Biochemist: The target is the phage head-tail adapter protein from Ligilactobacillus: MEKRYSFGDFRIPVTFYGASEIDSPEPNATGQTELFSGLCFPYAPSSKDYTALSSAGIKRGVTIVIPDTRGEFVPDNSMTAVVDDYRYRGVEWNVIEVRPDFDNDRYITVVMGVVQ

The starting nanobody, numbered sequentially along its chain, is: EVQLVESGGGLVQPGGSLRLSCAASGRISRIFISAWYRQAPGKGRELVAGIRDNGETGYADSVKGRFTISRDNAKNTLYLQMNSLRPEDTAVYYCVAPIFLRPLSPGERPIARLYWGQGTLVTVSS

This is the structural model for those sequences.
Amino acid sequence: MEKRYSFGDFRIPVTFYGASEIDSPEPNATGQTELFSGLCFPYAPSSKDYTALSSAGIKRGVTIVIPDTRGEFVPDNSMTAVVDDYRYRGVEWNVIEVRPDFDNDRYITVVMGVVQ
Amino acid sequence: EVQLVESGGGLVQPGGSLRLSCAASGRISRIFISAWYRQAPGKGRELVAGIRDNGETGYADSVKGRFTISRDNAKNTLYLQMNSLRPEDTAVYYCVAPIFLRPLSPGERPIARLYWGQGTLVTVSS
């Protein structure tokens, strides 16, 4: 049976920040500006996700899923994110890979890691 | 500035029903997803139900079959119909949504922020 996400899975606040707006009035710890806050479903990276992290030389990661915004916000690898969950809190995660879901589910998978 | 305002909470006996409303107002460009959370005394905040702009819904297992989420897009209003209420449903109920804001200036990048309402208390007690 094919697995699908439901809204009950999207429980955890997430905030994305952009590196290109350092002099914004909303700086984070790295001087980036807030681009998007929403709800996500975070999980430990799958084996496929670790392939992307390993290709970037990254050992510590988290994968999140967010509902698609019909293109109004699209994550990219210039961004960081903070995940408001006790397992992932206190880390600015770098976006490593973005996988849009083109099926009727309309979700975006975002693989993130800590760059050394 | 955006506000989410909940209403419809109150005291009800077990087995009773309540309908919560959450009205969104302010500089709103788009709401693509919205949800109800609740927080019982001494506990963390938990998801109750959510709804996407395509009509897809999701429910916490503890409320499936008893609660129904809906929205009126014309009014930017989110609803939660709560039937067969139990004492464990006692909590402050919050609406939450990531909301894309209307830009203040031409050329300003669209920003979405997560907004929480102030909460409405539901007490289920005999």
């Amino acid at each position: 049976m094919e697995k699908r996400y439901s809204f009950g899975d999207f429980r955890i606040p997430v905030t994305f920040y952009g590196a290109s707006e350092i002099d914004s009035p909303e700086p984070n710890a790295t001087g980036q500006t807030e681009l998007f806050s929403g709800l996500c479903f975070p999980y430990a990276p799958s084996s496929k996700d670790y392939t992307a992290l390993s290709s970037a030389g990254i050992k510590r990661g988290v994968t999140i899923v967010i509902p698609d915004t019909r293109g109004e916000f699209v994550p990219d690898n210039s961004m960081t994110a903070v995940v408001d969950d006790y397992r992932y809190r206190g880390v600015e995660w770098n976006v490593i890979e973005v996988r849009p879901d083109f099926d009727n589910d309309r979700y975006i998978t975002v693989v993130m890691g800590v760059v050394q | 500035e955006v506000q989410l305002v909940e209403s419809g909470g109150g005291l009800v006996q077990p087995g009773g029903s309540l309908r919560l409303s959450c009205a969104a107002s302010g500089r709103i460009s788009r709401i693509f997803i919205s949800a109800w959370y609740r927080q019982a005394p001494g506990k963390g905040r938990e998801l109750v139900a959510g709804i996407r702009d395509n009509g897809e819904t999701g429910y916490a297992d503890s409320v499936k079959g008893r609660f129904t989420i809906s929205r009126d897009n014309a009014k930017n209003t989110l609803y939660l119909q709560m039937n067969s209420l139990r004492p464990e449903d006692t909590a402050v109920y919050y609406c939450v949504a990531p909301i894309f804001l209307r830009p203040l200036s031409p050329g300003e990048r669209p920003i979405a922020r997560l907004y929480w309402g102030q909460g409405t208390l539901v007490t289920v007690s005999s």

Structural biologist: Every structure and binding outcome here comes from computation, not from experiment.

Biochemist: What does P98Q+E108M do in CDR3?

Structural biologist: It is predicted to improve binding and becomes the incumbent. Gln98 keeps proline's contact with target Gly38, reaches Phe36 and hydrogen-bonds to the Ser37 backbone, which a proline side chain cannot do. Met108 meets the target's Glu21 and Asp23, acidic residues that may have repelled the unengaged glutamate. Either mutation could be responsible.

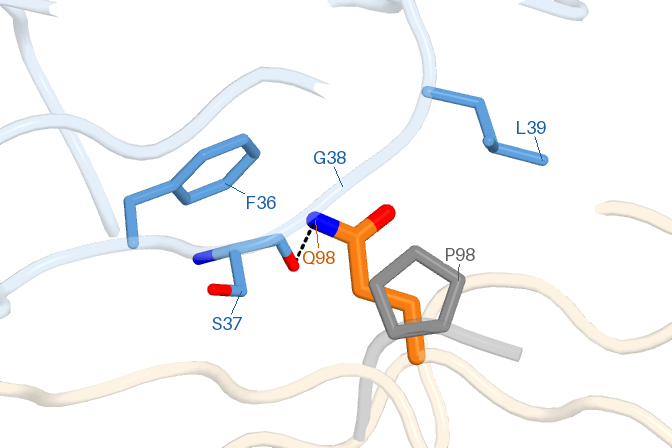
P98Q beside target Phe36, Ser37 and Gly38, with the old side chain gray, the new one orange and target residues blue. Each close-up shows one of several predicted models, with close polar atoms joined by dashes; the description keeps to bonds found in a majority of the models.

Biochemist: How about R109K+A112V, in the same loop?

Structural biologist: The mutant scores below the incumbent. Arg109 touches target Leu35 and forms a salt bridge with Glu21, whereas lysine, despite its matching charge, finds no lasting partner. Val112 retains alanine's backbone bonds to target Leu35 and Ser37, so the lost arginine is the more visible suspect.

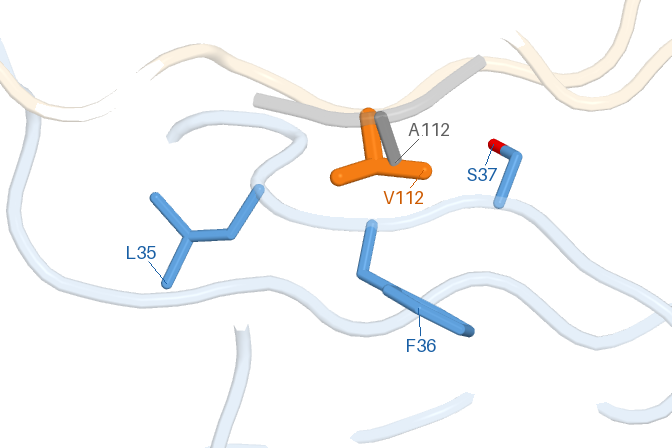
A112V beside target Leu35, Phe36 and Ser37.

Biochemist: And I33F+M108N+A112T?

Structural biologist: The modelled interaction gets much weaker. In CDR1, Phe33 keeps target Phe7 but trades Pro67 for Leu39. Asn108 lets go of the target's acidic pair, and Thr112 loses the backbone bond to target Leu35. The binder's Arg52 also parts from target Arg106, so the damage may be spread across all three loops.

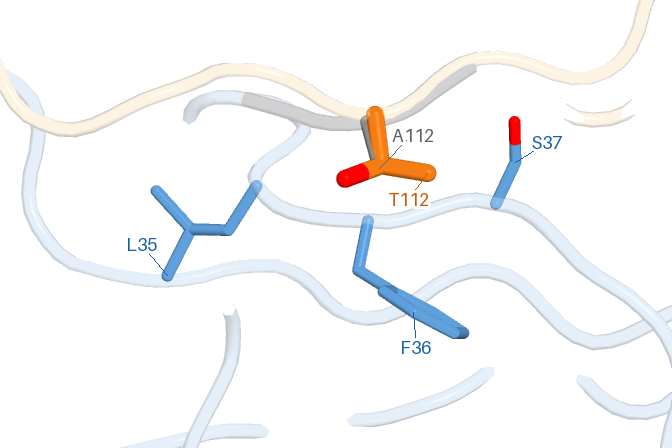
A112T with the target strand from Leu35 to Ser37.

Biochemist: What happens with R30Y+F100M?

Structural biologist: The pair is predicted to be neutral, and the incumbent stays. In CDR1, Tyr30 exchanges arginine's bonds to target Thr69 and Glu72 for packing and a hydrogen bond with Arg70. Phe100 nestles among target Phe36, Thr69, Glu72 and Phe73, while methionine reaches only Glu72. New framework contacts with target Arg11 may help offset that loss.

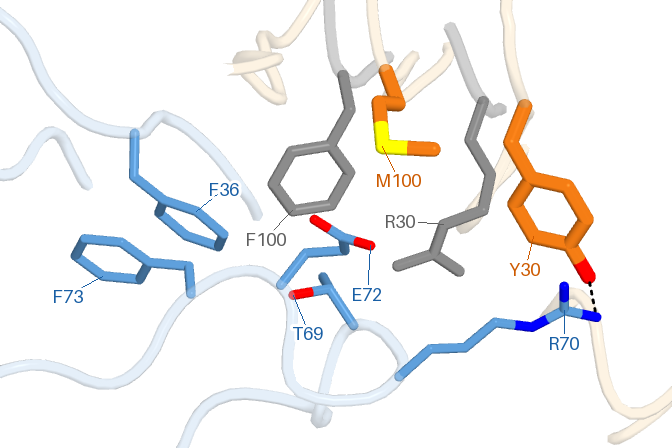
R30Y+F100M among target Phe36, Thr69, Arg70, Glu72 and Phe73.

Biochemist: What does F32W do on its own?

Structural biologist: It is predicted to impair binding. The larger CDR1 ring keeps target Pro67, Asp68 and Thr69, adding Phe36 and a hydrogen bond to the Asp68 backbone. However, the binder's Gln98 loses target Phe36 and Ser37 and bonds to the Leu39 backbone instead. Tryptophan may be gaining its contacts at a neighbor's expense.

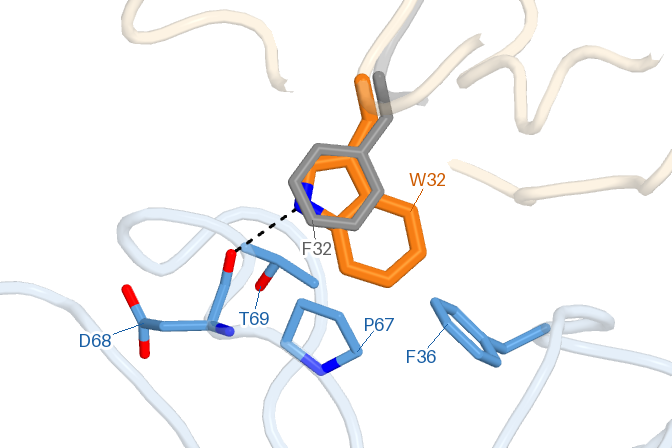
F32W against target Phe36, Pro67, Asp68 and Thr69.

Biochemist: Where does R30F+S105K+A112Q land?

Structural biologist: It scores about level with the incumbent and is not kept. Phe30 leans on target Arg70 in place of arginine's polar bonds, and Lys105 in CDR3 loses serine's faint touch on target Asp23. Gln112 gives up the backbone bond to target Leu35 but hydrogen-bonds to Thr69. The binder shifts position, with gains and losses apparently cancelling.

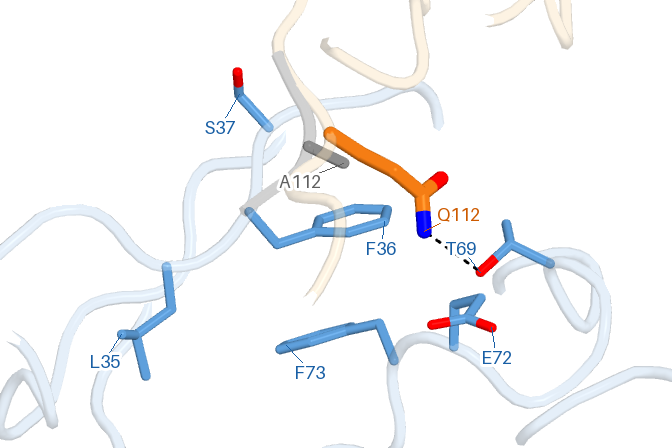
A112Q near target Leu35, Phe36, Ser37 and Thr69.

Biochemist: What about R52D in CDR2?

Structural biologist: That comes out behind in the prediction. Arg52 lies against target Pro67 and Arg106 and hydrogen-bonds to the backbones of Asp68 and Arg106. Aspartate only grazes Arg106. An acid might seem suited to that positive neighbor, but arginine's reach and ability to donate hydrogen bonds probably matter more.

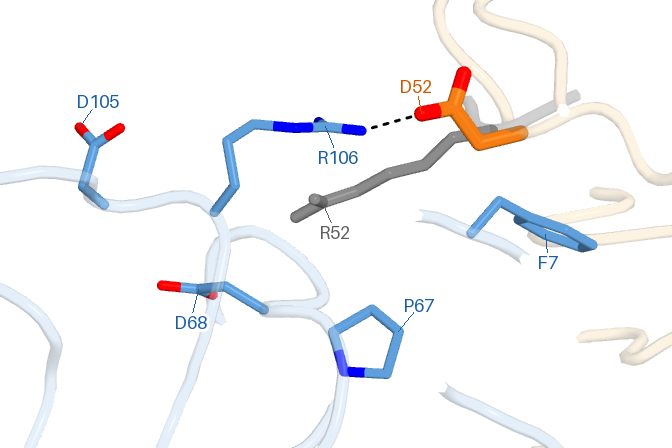
R52D beside target Pro67, Asp68 and Arg106.

Biochemist: How does Q98S+F100H+M108K fare?

Structural biologist: The combination is predicted to be deleterious. Ser98 still bonds to the target's Ser37 backbone, though without glutamine's packing. His100 leaves target Phe36, Thr69 and Phe73 and merely brushes Glu72, while Lys108 skims target Ile22 and Asp23. Replacing two hydrophobic side chains with polar ones plausibly costs useful packing.

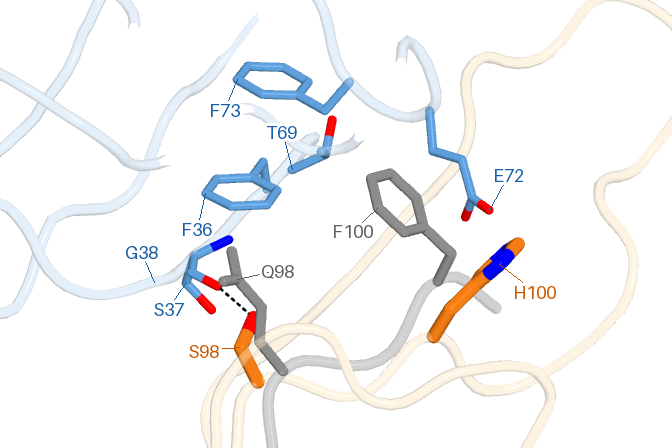
Q98S+F100H with target Phe36, Ser37, Glu72 and Phe73.

Biochemist: And F32V+R52S+A112T?

Structural biologist: This mutant scores far below the incumbent. Val32 falls short of the target's Pro67 to Thr69 stretch, Ser52 swaps arginine's whole network for a contact with target Phe7, and Thr112 loses the bond to target Leu35. The binder settles differently, perhaps because two supports for the same target loop shrink together.

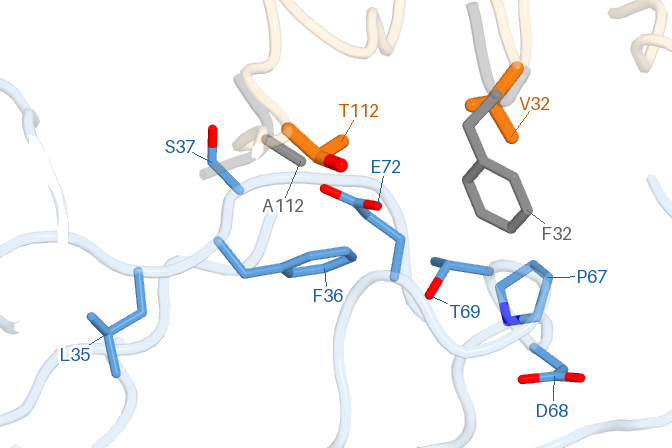
F32V+A112T with target Leu35 to Ser37 and Pro67 to Thr69.

Biochemist: What comes of R30L+F32T+R52F?

Structural biologist: It is predicted to impair binding severely. In the incumbent, these residues grip target Pro67 to Thr69, Glu72 and Arg106. Leucine and phenylalanine cannot supply the arginines' side-chain hydrogen bonds, and threonine lacks the ring. The mutant cannot be placed reliably on the target, though, so its contacts are unknown.

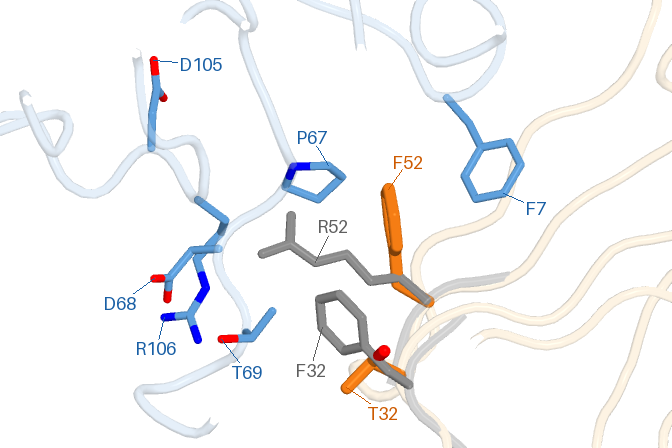
F32T+R52F with target Pro67, Asp68, Thr69 and Arg106.

Biochemist: What is the effect of E56D+S105T+P110Y?

Structural biologist: The modelled interaction gets weaker. Shortening the CDR2 acid at 56 moves its salt bridge from target Arg106 to Lys3, and the binder's Arg52 loses hold of Arg106 too. Thr105 has no stable partner, and Tyr110 makes less contact with target Glu72 than proline does. Releasing Arg106 may be part of the cost.

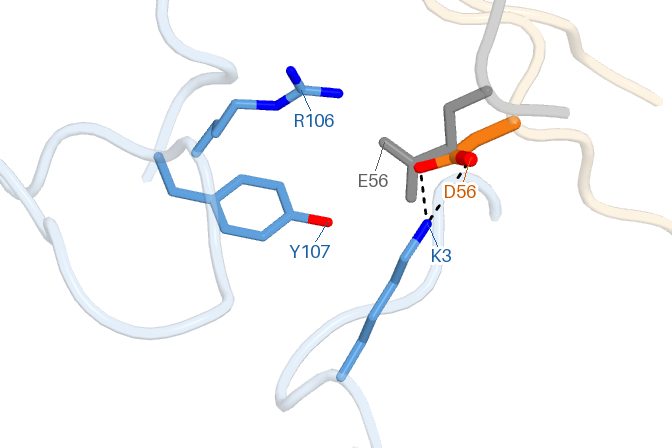
E56D with target Lys3, Arg106 and Tyr107.

Biochemist: How does Q98N compare?

Structural biologist: It comes out ahead in the prediction and is the new incumbent. The shorter amide keeps the hydrogen bond to the target's Ser37 backbone while shedding contacts with Phe36 and Gly38. The binder's Phe32 now reaches target Phe36, and its Asp53 forms a salt bridge with target Arg70. Asparagine may preserve the useful bond while leaving its neighbors more room.

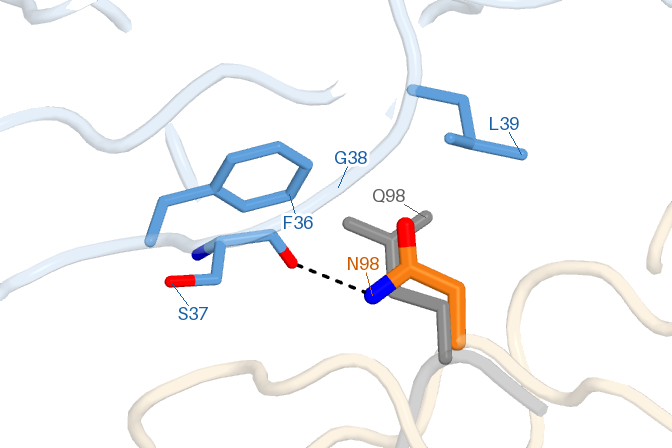
Q98N beside the target strand from Phe36 to Leu39.

Biochemist: On that background, what does A112P do?

Structural biologist: It is predicted to be strongly deleterious. Pro112 still touches target Phe36 and keeps a backbone bond with Ser37, so its own contacts do not explain the drop. Elsewhere, binder Phe32 loses target Phe36, and binder Phe100 loses target Phe73. Proline is rigid and lacks a backbone NH, which may suit pairing with a strand poorly.

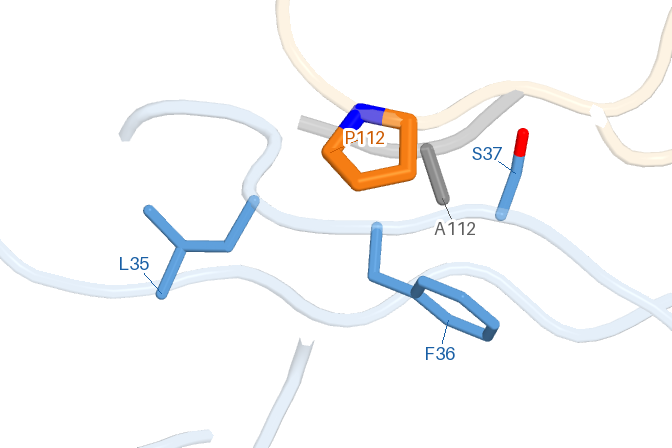
A112P alongside target Leu35, Phe36 and Ser37.

Biochemist: And next door, R113N+L114V?

Structural biologist: That falls far behind in the prediction. Arg113 forms a salt bridge with target Glu34, which the shorter, neutral asparagine hardly reaches. Val114 rests on target Gly38 instead of Leu39. Losing both a charge pair and a hydrophobic contact probably loosens CDR3 along this strand.

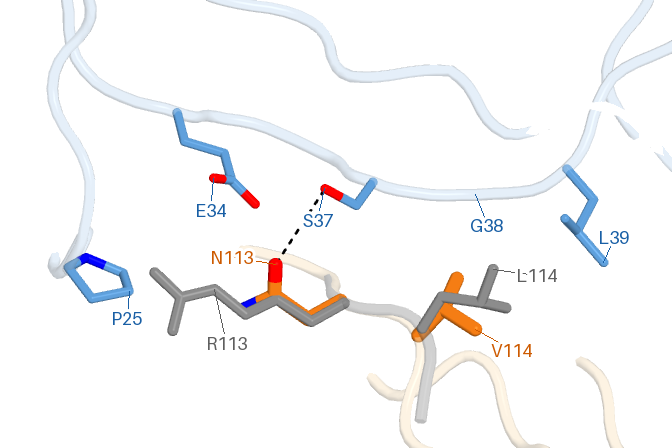
R113N+L114V near target Glu34, Ser37, Gly38 and Leu39.

Biochemist: What about F32Y+N54Y+E56R?

Structural biologist: The modelled interaction gets stronger, making this the incumbent. Tyr32 retains most of phenylalanine's packing and adds a hydrogen bond to the target's Pro67 backbone. In CDR2, Tyr54 lies against target Arg70 and Arg106, where asparagine has no steady contact, and aromatic rings often pair well with arginine. Arg56 replaces a scarcely engaged glutamate, forming a salt bridge with target Asp105 and bonding to the Asn104 backbone. All three may contribute.

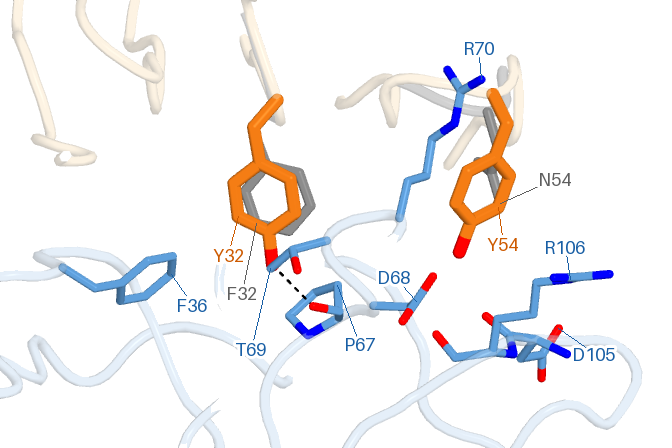
F32Y+N54Y among target Phe36, Pro67, Arg70 and Arg106.

Biochemist: How does M108N+L114Y turn out?

Structural biologist: It scores below the incumbent. Asn108 loses methionine's light touch on target Glu21, and binder Arg109 comes off target Leu35. Tyr114 keeps target Leu39 and spreads onto Ser37 and Gly38, but the wider contact either fails to compensate or brings a cost of its own.

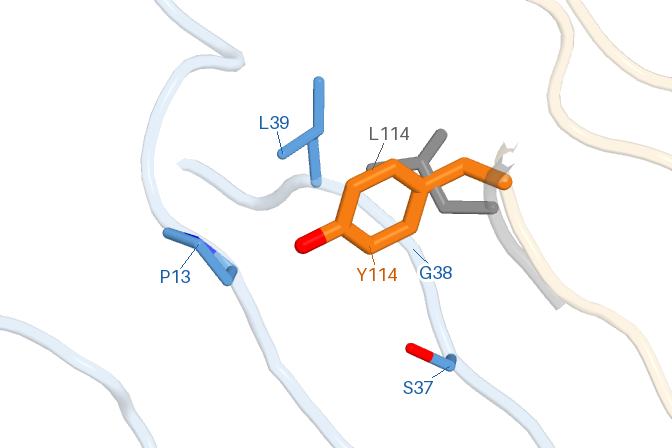
L114Y with target Pro13, Ser37, Gly38 and Leu39.

Biochemist: And R30Y+R52Y+S105I?

Structural biologist: These mutations are predicted to impair binding. Tyr52 still covers target Phe7 and Pro67 but lacks arginine's hydrogen bonds to Asp105, Arg106 and Tyr107. Tyr30 touches target Glu72 without the salt bridge or the bond to Thr69, and Ile105 stays unengaged, like serine. The missing polar bonds seem the likeliest cause.

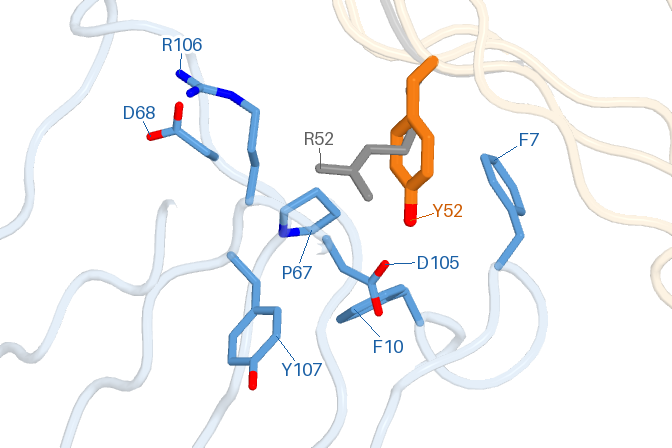
R52Y among target Phe7, Pro67, Asp105, Arg106 and Tyr107.

Biochemist: What does N98Q+A112P give?

Structural biologist: The modelled interaction becomes much weaker. Gln98 regains target Phe36 and Gly38, while Pro112 adds target Thr69 and Phe73 but loses the backbone bond to Leu35. The binder moves, and its Arg30 and Tyr32 lose their bonds to the target backbone. Proline is the main suspect, given its earlier effect alone.

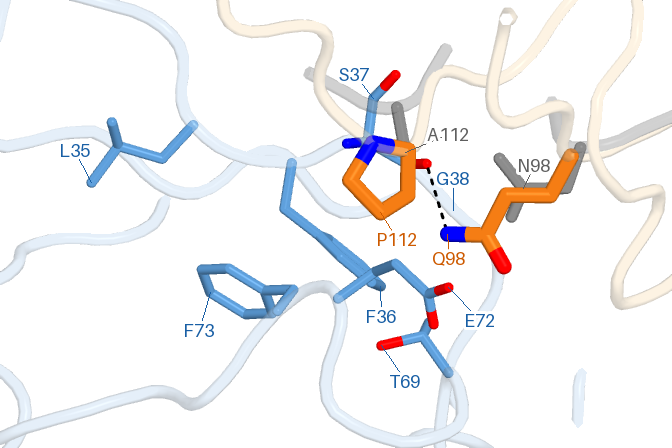
N98Q+A112P with target Leu35 to Gly38, Thr69 and Phe73.

Biochemist: Which design is best overall?

Structural biologist: The one carrying F32Y+N54Y+E56R+P98N+E108M. It scores far above the start, and its interface is predicted with confidence. Its sequence is: EVQLVESGGGLVQPGGSLRLSCAASGRISRIYISAWYRQAPGKGRELVAGIRDYGRTGYADSVKGRFTISRDNAKNTLYLQMNSLRPEDTAVYYCVANIFLRPLSPGMRPIARLYWGQGTLVTVSS

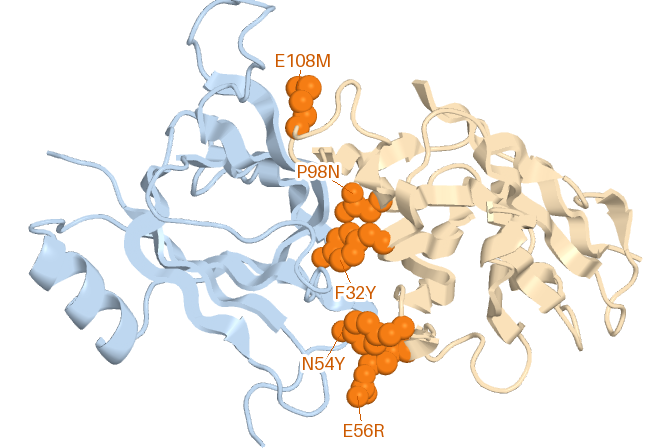
The final complex, with the target pale blue, the binder pale orange and side chains that differ from the start as orange spheres.

Biochemist: So what does this target want from a binder?

Structural biologist: Along the target strand from Glu34 to Leu39, the predictions favor a CDR3 that pairs backbone to backbone through Ala112 and offers a short amide at 98. Binder Arg113 supplies the charge for target Glu34, and Arg109 and Leu114 cover the strand's leucines.

Around the target's Pro67 to Phe73 loop and nearby Phe36, they favor aromatic rings at binder positions 32, 54 and 100, although methionine at 100 is tolerated in one combination. The target's Asn104 to Tyr107 stretch suits long hydrogen-bond donors, namely binder Arg52 and Arg56. Binder position 30 appears more forgiving.

The single mutations argue against proline at 112, aspartate at 52 and tryptophan at 32, and for asparagine over glutamine at 98. The other preferences, including avoiding small side chains at 32 or shortening 113 and 114 together, rest on combined mutations and are less certain.